# Nanobody design against Enhancer of rudimentary homolog

The starting design was a 120-residue nanobody (VHH) modelled against Enhancer of rudimentary homolog, with all three CDR loops touching the target. Every structure and binding effect described here was computed, and none was measured.

Target sequence: MSHTILLVQPTKRPEGRTYADYESVNECMEGVCKMYEEHLKRMNPNSPSITYDISQLFDFVDDLADLSCLVYRADTQTYQPYNKDWIKEKIYVLLRRQAQQAGK

Starting nanobody: QVQLQESGGGLVQPGGSLRLSCAASGSTKKYNPMGWYRQTPGNQRELVATITTFLTTEYADSLKGRFTISRENAENTVYLQMNSLKPEDTAIYYCKYEILRIGAPPLEYWGQGTQVTVSS

Computed backbone of the complex, before any changes:
């Protein structure tokens, strides 16, 4: 379990900066997905369900002014920073694994 | 819809090499896995190799070291380099293109297949 802090800047305005913390990298990656899902709910409030492909999620991530995370390392007792590209790769791996576990 | 064009199959002697290619066209998406599967008569398709847009690969355990998957993201093309071919590698090789989705199952597209025959 690696405590993970997500740092979000939605626009160029620093007043919009926020953070969230998670108990693991995977929970953080799911949190990024949920952030996009909340965006979709605001845009489509009458839709009863949300379906999207990974390209739509990653376009949303690319449009954020900044996105990064800090992952705790027990061996050094420090947080290691990771950027958008790393986050996208971790989300991709997570979602692909979930699709494989659900079967074909 | 996505269309897949495989090429590079053929007849080769044991110990030989072949390079398969598969180009995806049509309504393609960014950030999609592609891969190769193979099938012999009377058997199910089996995984050969997959590769993500981030170039992360997965191979069937029995094929590690002989087969290498690679891709050109700008052209939506995946390749399979097959070295040290054996008669048991004889099969129809199929390209797979997958669109990952959240809230729905992945969409899967398959090529028509290309025959690889390894015999002396």
């Amino acid at each position: 379990m690696s405590h993970t802090i997500l740092l979000v800047q939605p626009t160029k305005r620093p007043e919009g900066r926020t953070y969230a913390d998670y108990e693991s990298v995977n929970e953080c990656m799911e949190g990024v997905c949920k952030m996009y899902e909340e965006h979709l709910k605001r845009m489509n409030p009458n839709s009863p369900s949300i379906t999207y492909d990974i390209s739509q999620l990653f376009d949303f991530v690319d449009d954020l002014a900044d996105l990064s995370c800090l992952v705790y390392r027990a061996d050094t007792q420090t947080y290691q920073p990771y950027n958008k590209d790393w986050i996208k790769e971790k989300i991709y791996v997570l979602l692909r694994r979930q699709a494989q576990q659900a079967g074909k | 819809q996505v269309q897949l064009q495989e090429s590079g199959g053929g007849l080769v002697q044991p110990g030989g090499s072949l390079r398969l290619s598969c180009a995806a066209s049509g309504s393609t998406k960014k950030y999609n896995p592609m891969g190769w599967y193979r099938q012999t008569p009377g058997n199910q398709r089996e995984l050969v190799a997959t590769i993500t847009t981030f170039l992360t690969t997965e191979y069937a355990d029995s094929l590690k070291g002989r087969f290498t998957i690679s891709r050109e993201n700008a052209e939506n093309t995946v390749y399979l380099q097959m070295n040290s071919l054996k008669p048991e590698d004889t099969a129809i090789y199929y390209c797979k293109y997958e669109i990952l989705r959240i809230g729905a199952p992945p969409l899967e597209y398959w090529g028509q297949g290309t025959q690889v025959t390894v015999s002396s």

Numbering is sequential along each chain and follows no antibody scheme. In CDR1, Lys29 and Lys30 formed salt bridges with target Asp53 and Asp59, while Tyr31 lay against target Ser55 and Phe58 and hydrogen-bonded to Lys88. In CDR2, Phe54 rested on target Phe58, Lys88 and Glu89, and Thr50 and Glu58 engaged target Arg96. In CDR3, Leu100 and Ile102 made backbone hydrogen bonds with target Ile54 and Tyr52.

## 1. R101P, I102L and P106I

These CDR3 swaps weakened the modelled interaction. Pro101 lacked the arginine's contact with target Asp53. Leu102 still touched target Tyr52 and Leu95 but lost the backbone hydrogen bond to Tyr52, while Ile106 moved from target Ala99 to Arg96 and Gln100. Disturbed backbone pairing may have outweighed the new contacts, though no single swap can be blamed.

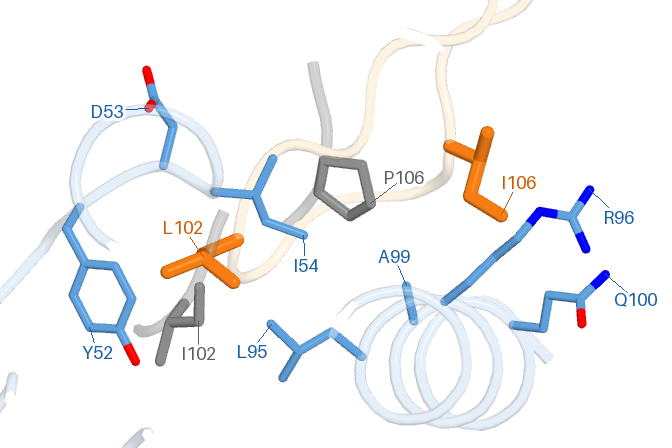
I102L and P106I near target Tyr52, Leu95, Arg96 and Gln100, with old side chains gray, new ones orange and target residues blue. These views use one predicted model apiece and draw its polar contacts as dashes; only those that persist from model to model count as bonds in the text.

## 2. I102S

With this CDR3 swap alone, the design ranked lower. Serine kept the backbone bond and contact with target Tyr52 but no longer reached target Leu95. This suggests that the hydrophobic side chain contributed beyond the backbone pairing.

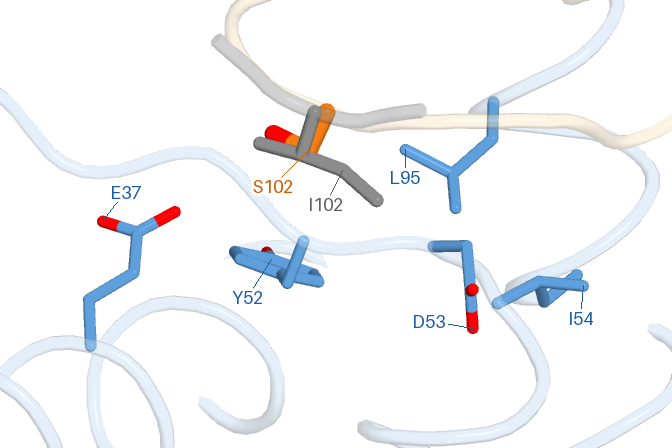
I102S with target Tyr52, Ile54 and Leu95.

## 3. F54P and L100P

Prolines at these CDR2 and CDR3 positions gave a poorer predicted binder. Pro54 had no stable contact where phenylalanine had covered target Phe58, Lys88 and Glu89. Pro100 retained the backbone bond to target Ile54 but lost contact with Arg96. The compact rings probably covered too little surface.

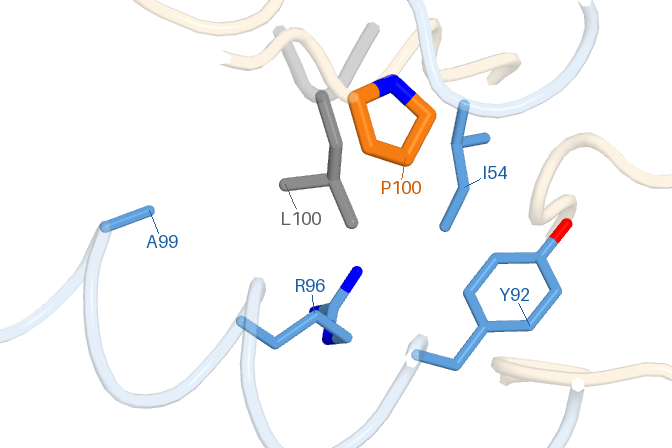
L100P with target Ile54, Tyr92, Arg96 and Ala99.

## 4. N32P, T56D and P106N

Predicted binding improved, and all three swaps were carried forward in the best design so far. Their own contacts explained little: Pro32 in CDR1 grazed target Tyr92, Asp56 in CDR2 lost a faint contact with target Glu89, and Asn106 in CDR3 only brushed target Ala99. However, binder Tyr31 gained a backbone hydrogen bond to target Tyr92, perhaps because the neighbouring proline shaped the loop.

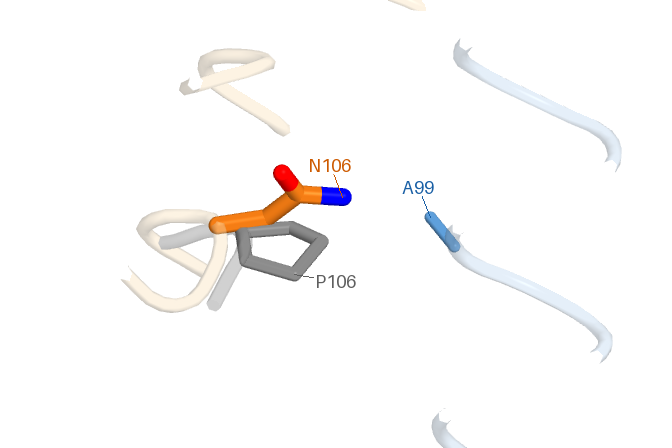
P106N beside target Ala99.

## 5. Y31P

This CDR1 swap made the modelled interaction much weaker. Tyrosine had touched target Ser55, Phe58 and Tyr92 and hydrogen-bonded to Lys88 and Tyr92, whereas proline made no lasting contact. Binder Lys29 and Lys30 also lost their salt bridges, suggesting that the tyrosine had helped anchor the loop.

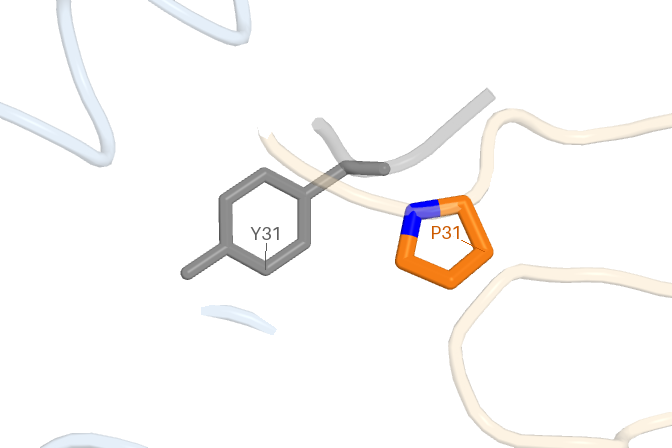
Y31P, with the old binder laid onto the new pose and no target residue close enough to draw.

## 6. Y31R, F54R and I102R

An arginine in each CDR sharply reduced predicted binding. Arg31 made no stable contact, and Arg54 left target Phe58 and Tyr92 for Asp85 while staying on Glu89. Arg102 kept its contacts with target Tyr52 and Leu95 and added salt bridges to Glu30 and Glu37. Those charge pairs apparently could not offset the loss of both aromatic rings.

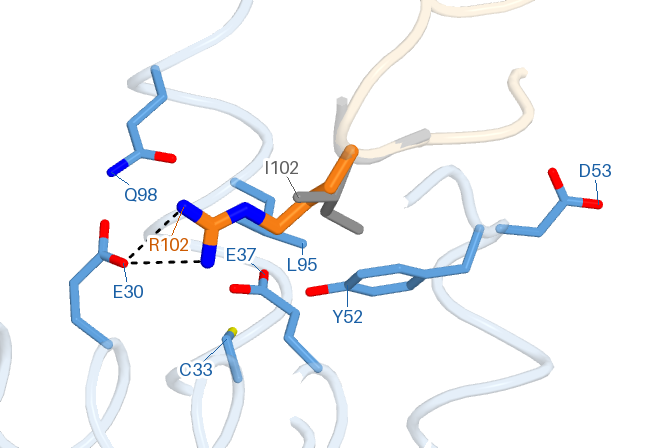
I102R with target Glu30, Cys33, Glu37, Tyr52 and Leu95.

## 7. K29S and T52N

The design ranked lower with these CDR1 and CDR2 swaps. Ser29 gave up the salt bridge to target Asp53 and only skimmed Ser55. Asn52 stayed on target Tyr92 but left Arg96. Binder Tyr31 also slipped off target Ser55 and Phe58, so part of the cost may have been indirect.

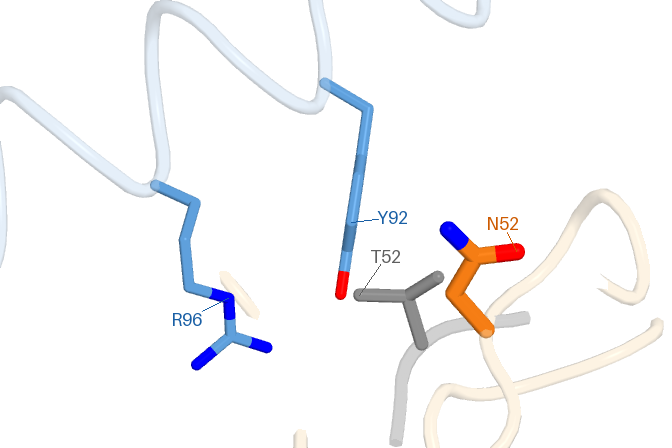
T52N with target Tyr92 and Arg96.

## 8. A104Q

Glutamine at this CDR3 position weakened the modelled interaction. It lay more fully against target Thr51 than alanine had, but binder Gly103 lost its backbone hydrogen bond to that residue. The longer side chain may have nudged the loop tip out of place.

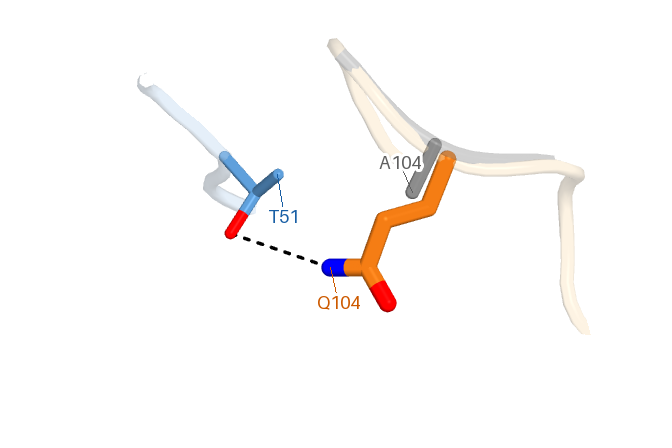
A104Q beside target Thr51.

## 9. Y31V

The result was a far poorer predicted binder. Valine retained none of the tyrosine's contacts, and binder Pro33 and Thr52 came away from target Arg96. Hydrophobicity alone seemed insufficient here, since valine lacks both the reach of the ring and its hydroxyl.

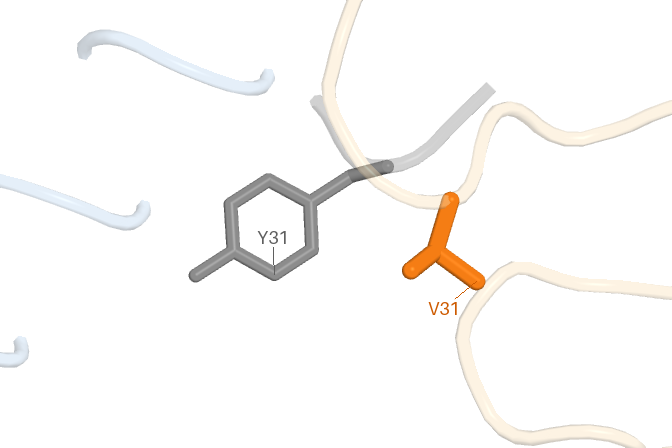
Y31V, with the old binder laid onto the new pose and no target residue near enough to show.

## 10. P32N

Restoring the original asparagine reduced predicted binding. Both residues only grazed target Tyr92, but the backbone bond from binder Tyr31 to Tyr92 disappeared. This reversal isolated a benefit from Pro32, plausibly through the shape of CDR1.

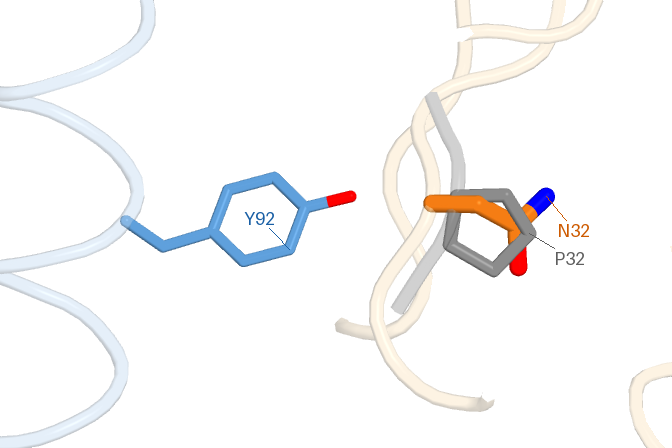
P32N beside target Tyr92.

## 11. P33L

This CDR1 swap ranked higher and was kept in the best design so far. Proline had rested on target Tyr92 and Arg96; leucine stayed against Arg96 and made a backbone hydrogen bond to Tyr92. Binder Thr50 and Glu58 also regained their polar links to target Arg96, although some packing elsewhere was lost. Removing the proline ring frees a backbone NH and loosens the chain, which may have improved the fit.

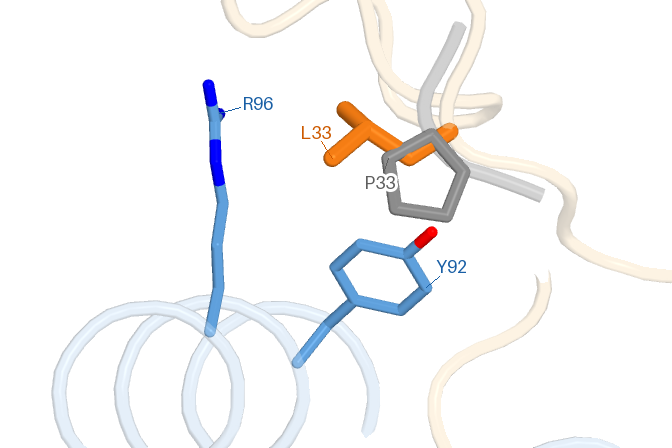
P33L with target Tyr92 and Arg96.

## 12. D56A, L100D and N106D

Together these swaps greatly weakened the modelled interaction. Ala56 removed a negative charge near target Glu89, and Asp106 formed a salt bridge with target Lys104. Asp100 kept the backbone bond to target Ile54 but lost the leucine's contacts with Tyr92, Leu95 and Arg96. A carboxylate on that largely hydrophobic patch was the likeliest cost, though it was not tested alone.

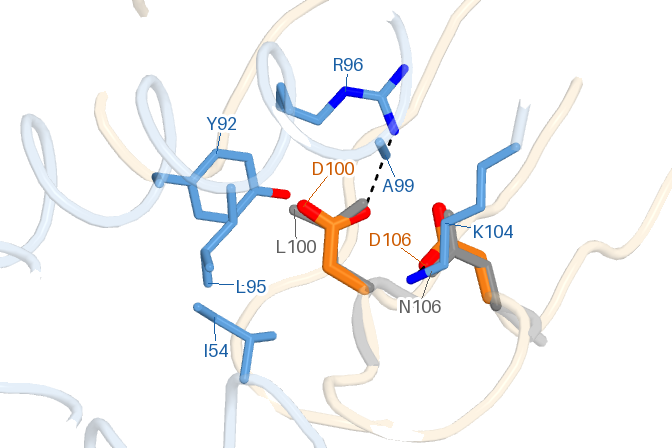
L100D and N106D with target Ile54, Tyr92, Leu95, Arg96 and Lys104.

## 13. Y31R and T52R

This pair ranked far lower. Arg31 reached target Ser55 and Phe58 and formed salt bridges with Asp59 and Asp62, but it replaced the hydrogen bond to Lys88 with a like-charge approach. Arg52 stayed on target Tyr92 and paired with Glu89, yet sat close to Arg96. On this surface of mixed charge, repulsion may have undercut the new attractions.

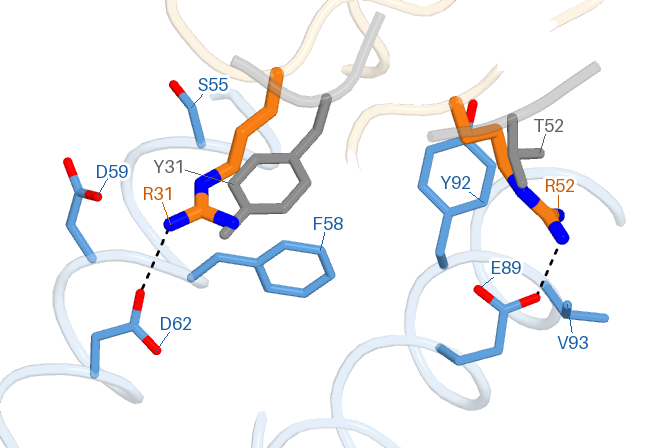
Y31R and T52R with target Ser55, Phe58, Asp59, Asp62, Glu89 and Tyr92.

## 14. K29Y, P32N and T52N

Predicted binding was essentially unchanged, and the swaps were not kept. Tyr29 traded the salt bridge with target Asp53 for glancing contacts, while Asn32 and Asn52 met target Tyr92 much as their predecessors had. Elsewhere, binder Glu98 gained a salt bridge to target Arg96, but binder Lys30 lost its own to Asp59 and some hydrogen bonds went. Gains and losses may have balanced, so the cost of P32N in step 10 might depend on context.

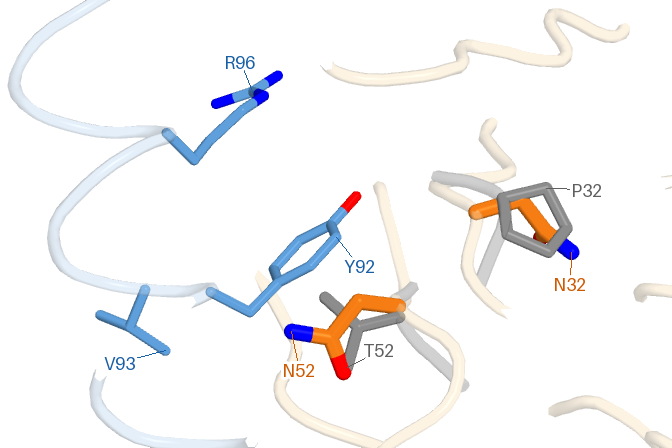
T52N and P32N with target Tyr92, Val93 and Arg96.

## 15. F54L and A104W

These swaps produced a much poorer predicted binder. Leu54 still touched target Lys88, Glu89 and Tyr92 but no longer reached Phe58. Trp104 lay on target Thr51, as alanine had, without finding a new partner. Lost aromatic contact or extra bulk at the CDR3 tip could have contributed, but the contacts hardly explained so large a drop.

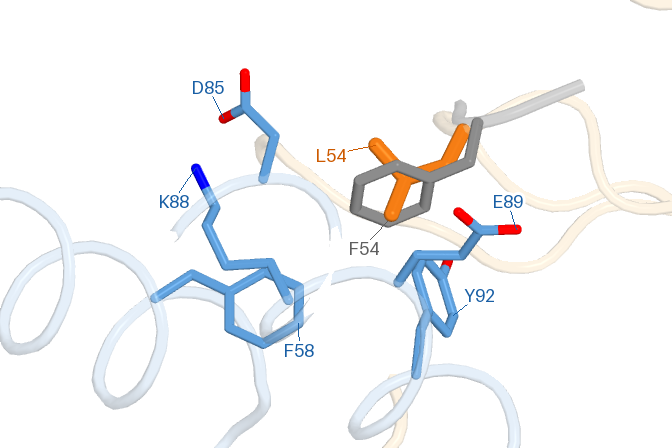
F54L with target Phe58, Lys88, Glu89 and Tyr92.

## 16. T50E and N106Q

The modelled interaction got stronger, and both swaps entered the best design so far. In CDR2, Glu50 replaced threonine's hydrogen bond to target Arg96 with a salt bridge. Binder Glu98 also paired with that arginine as binder Glu58 let go, and binder Lys96 came close to it. Binder Tyr31 and Leu33 lost their backbone bonds to target Tyr92. Since Gln106 only brushed target Ala99, as asparagine had, charge pairing is the more plausible, though unisolated, source of the gain.

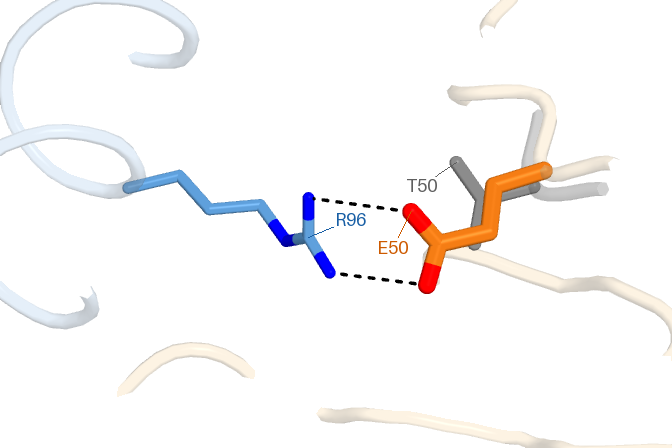
T50E beside target Arg96.

## 17. P32A, E50T and Q106N

Predicted binding fell steeply. Thr50 lost the salt bridge and only skimmed target Arg96, although binder Glu58 paired with it again. Ala32 grazed target Tyr92 as proline had, and Asn106 made no stable contact. Binder Lys30 and Tyr31 also left target Asp59 and Lys88, respectively. Because this step undid step 16 and removed Pro32 at once, either change may have contributed.

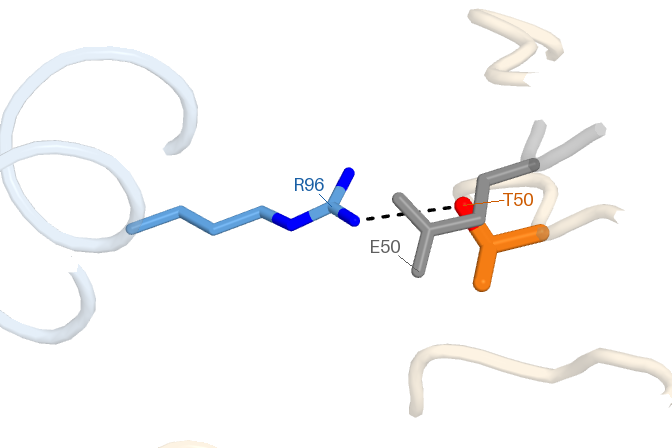
E50T beside target Arg96.

## The final design

The best design overall came from step 16 and ranked far above the start, with a confidently predicted interface. It carried N32P, P33L, T50E, T56D and P106Q.

Final nanobody: QVQLQESGGGLVQPGGSLRLSCAASGSTKKYPLMGWYRQTPGNQRELVAEITTFLDTEYADSLKGRFTISRENAENTVYLQMNSLKPEDTAIYYCKYEILRIGAPQLEYWGQGTQVTVSS

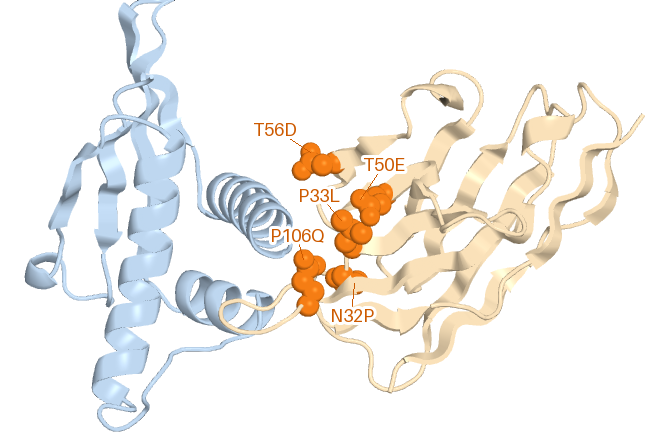
The whole final complex, with the target pale blue, the binder pale orange and side chains that differ from the start as orange spheres.

## What this target wants from a binder

The predictions favor aromatic side chains at binder positions 31 and 54, covering the target surface around Phe58 and Lys88. Tyr31 had the clearest support, as every design lacking it ranked far lower. Phe54 was only ever replaced alongside other swaps.

In CDR3, the models favor hydrophobic side chains like Leu100 and Ile102 against target Tyr52, Ile54, Tyr92 and Leu95, with backbone pairing intact and a small residue at 104. They also favor Pro32 followed by Leu33 in CDR1, and probably an acidic residue at 50 facing target Arg96.

The predictions argue against trading the aromatic or hydrophobic anchors for small or charged residues. Designs that did so ranked lower even when they gained salt bridges.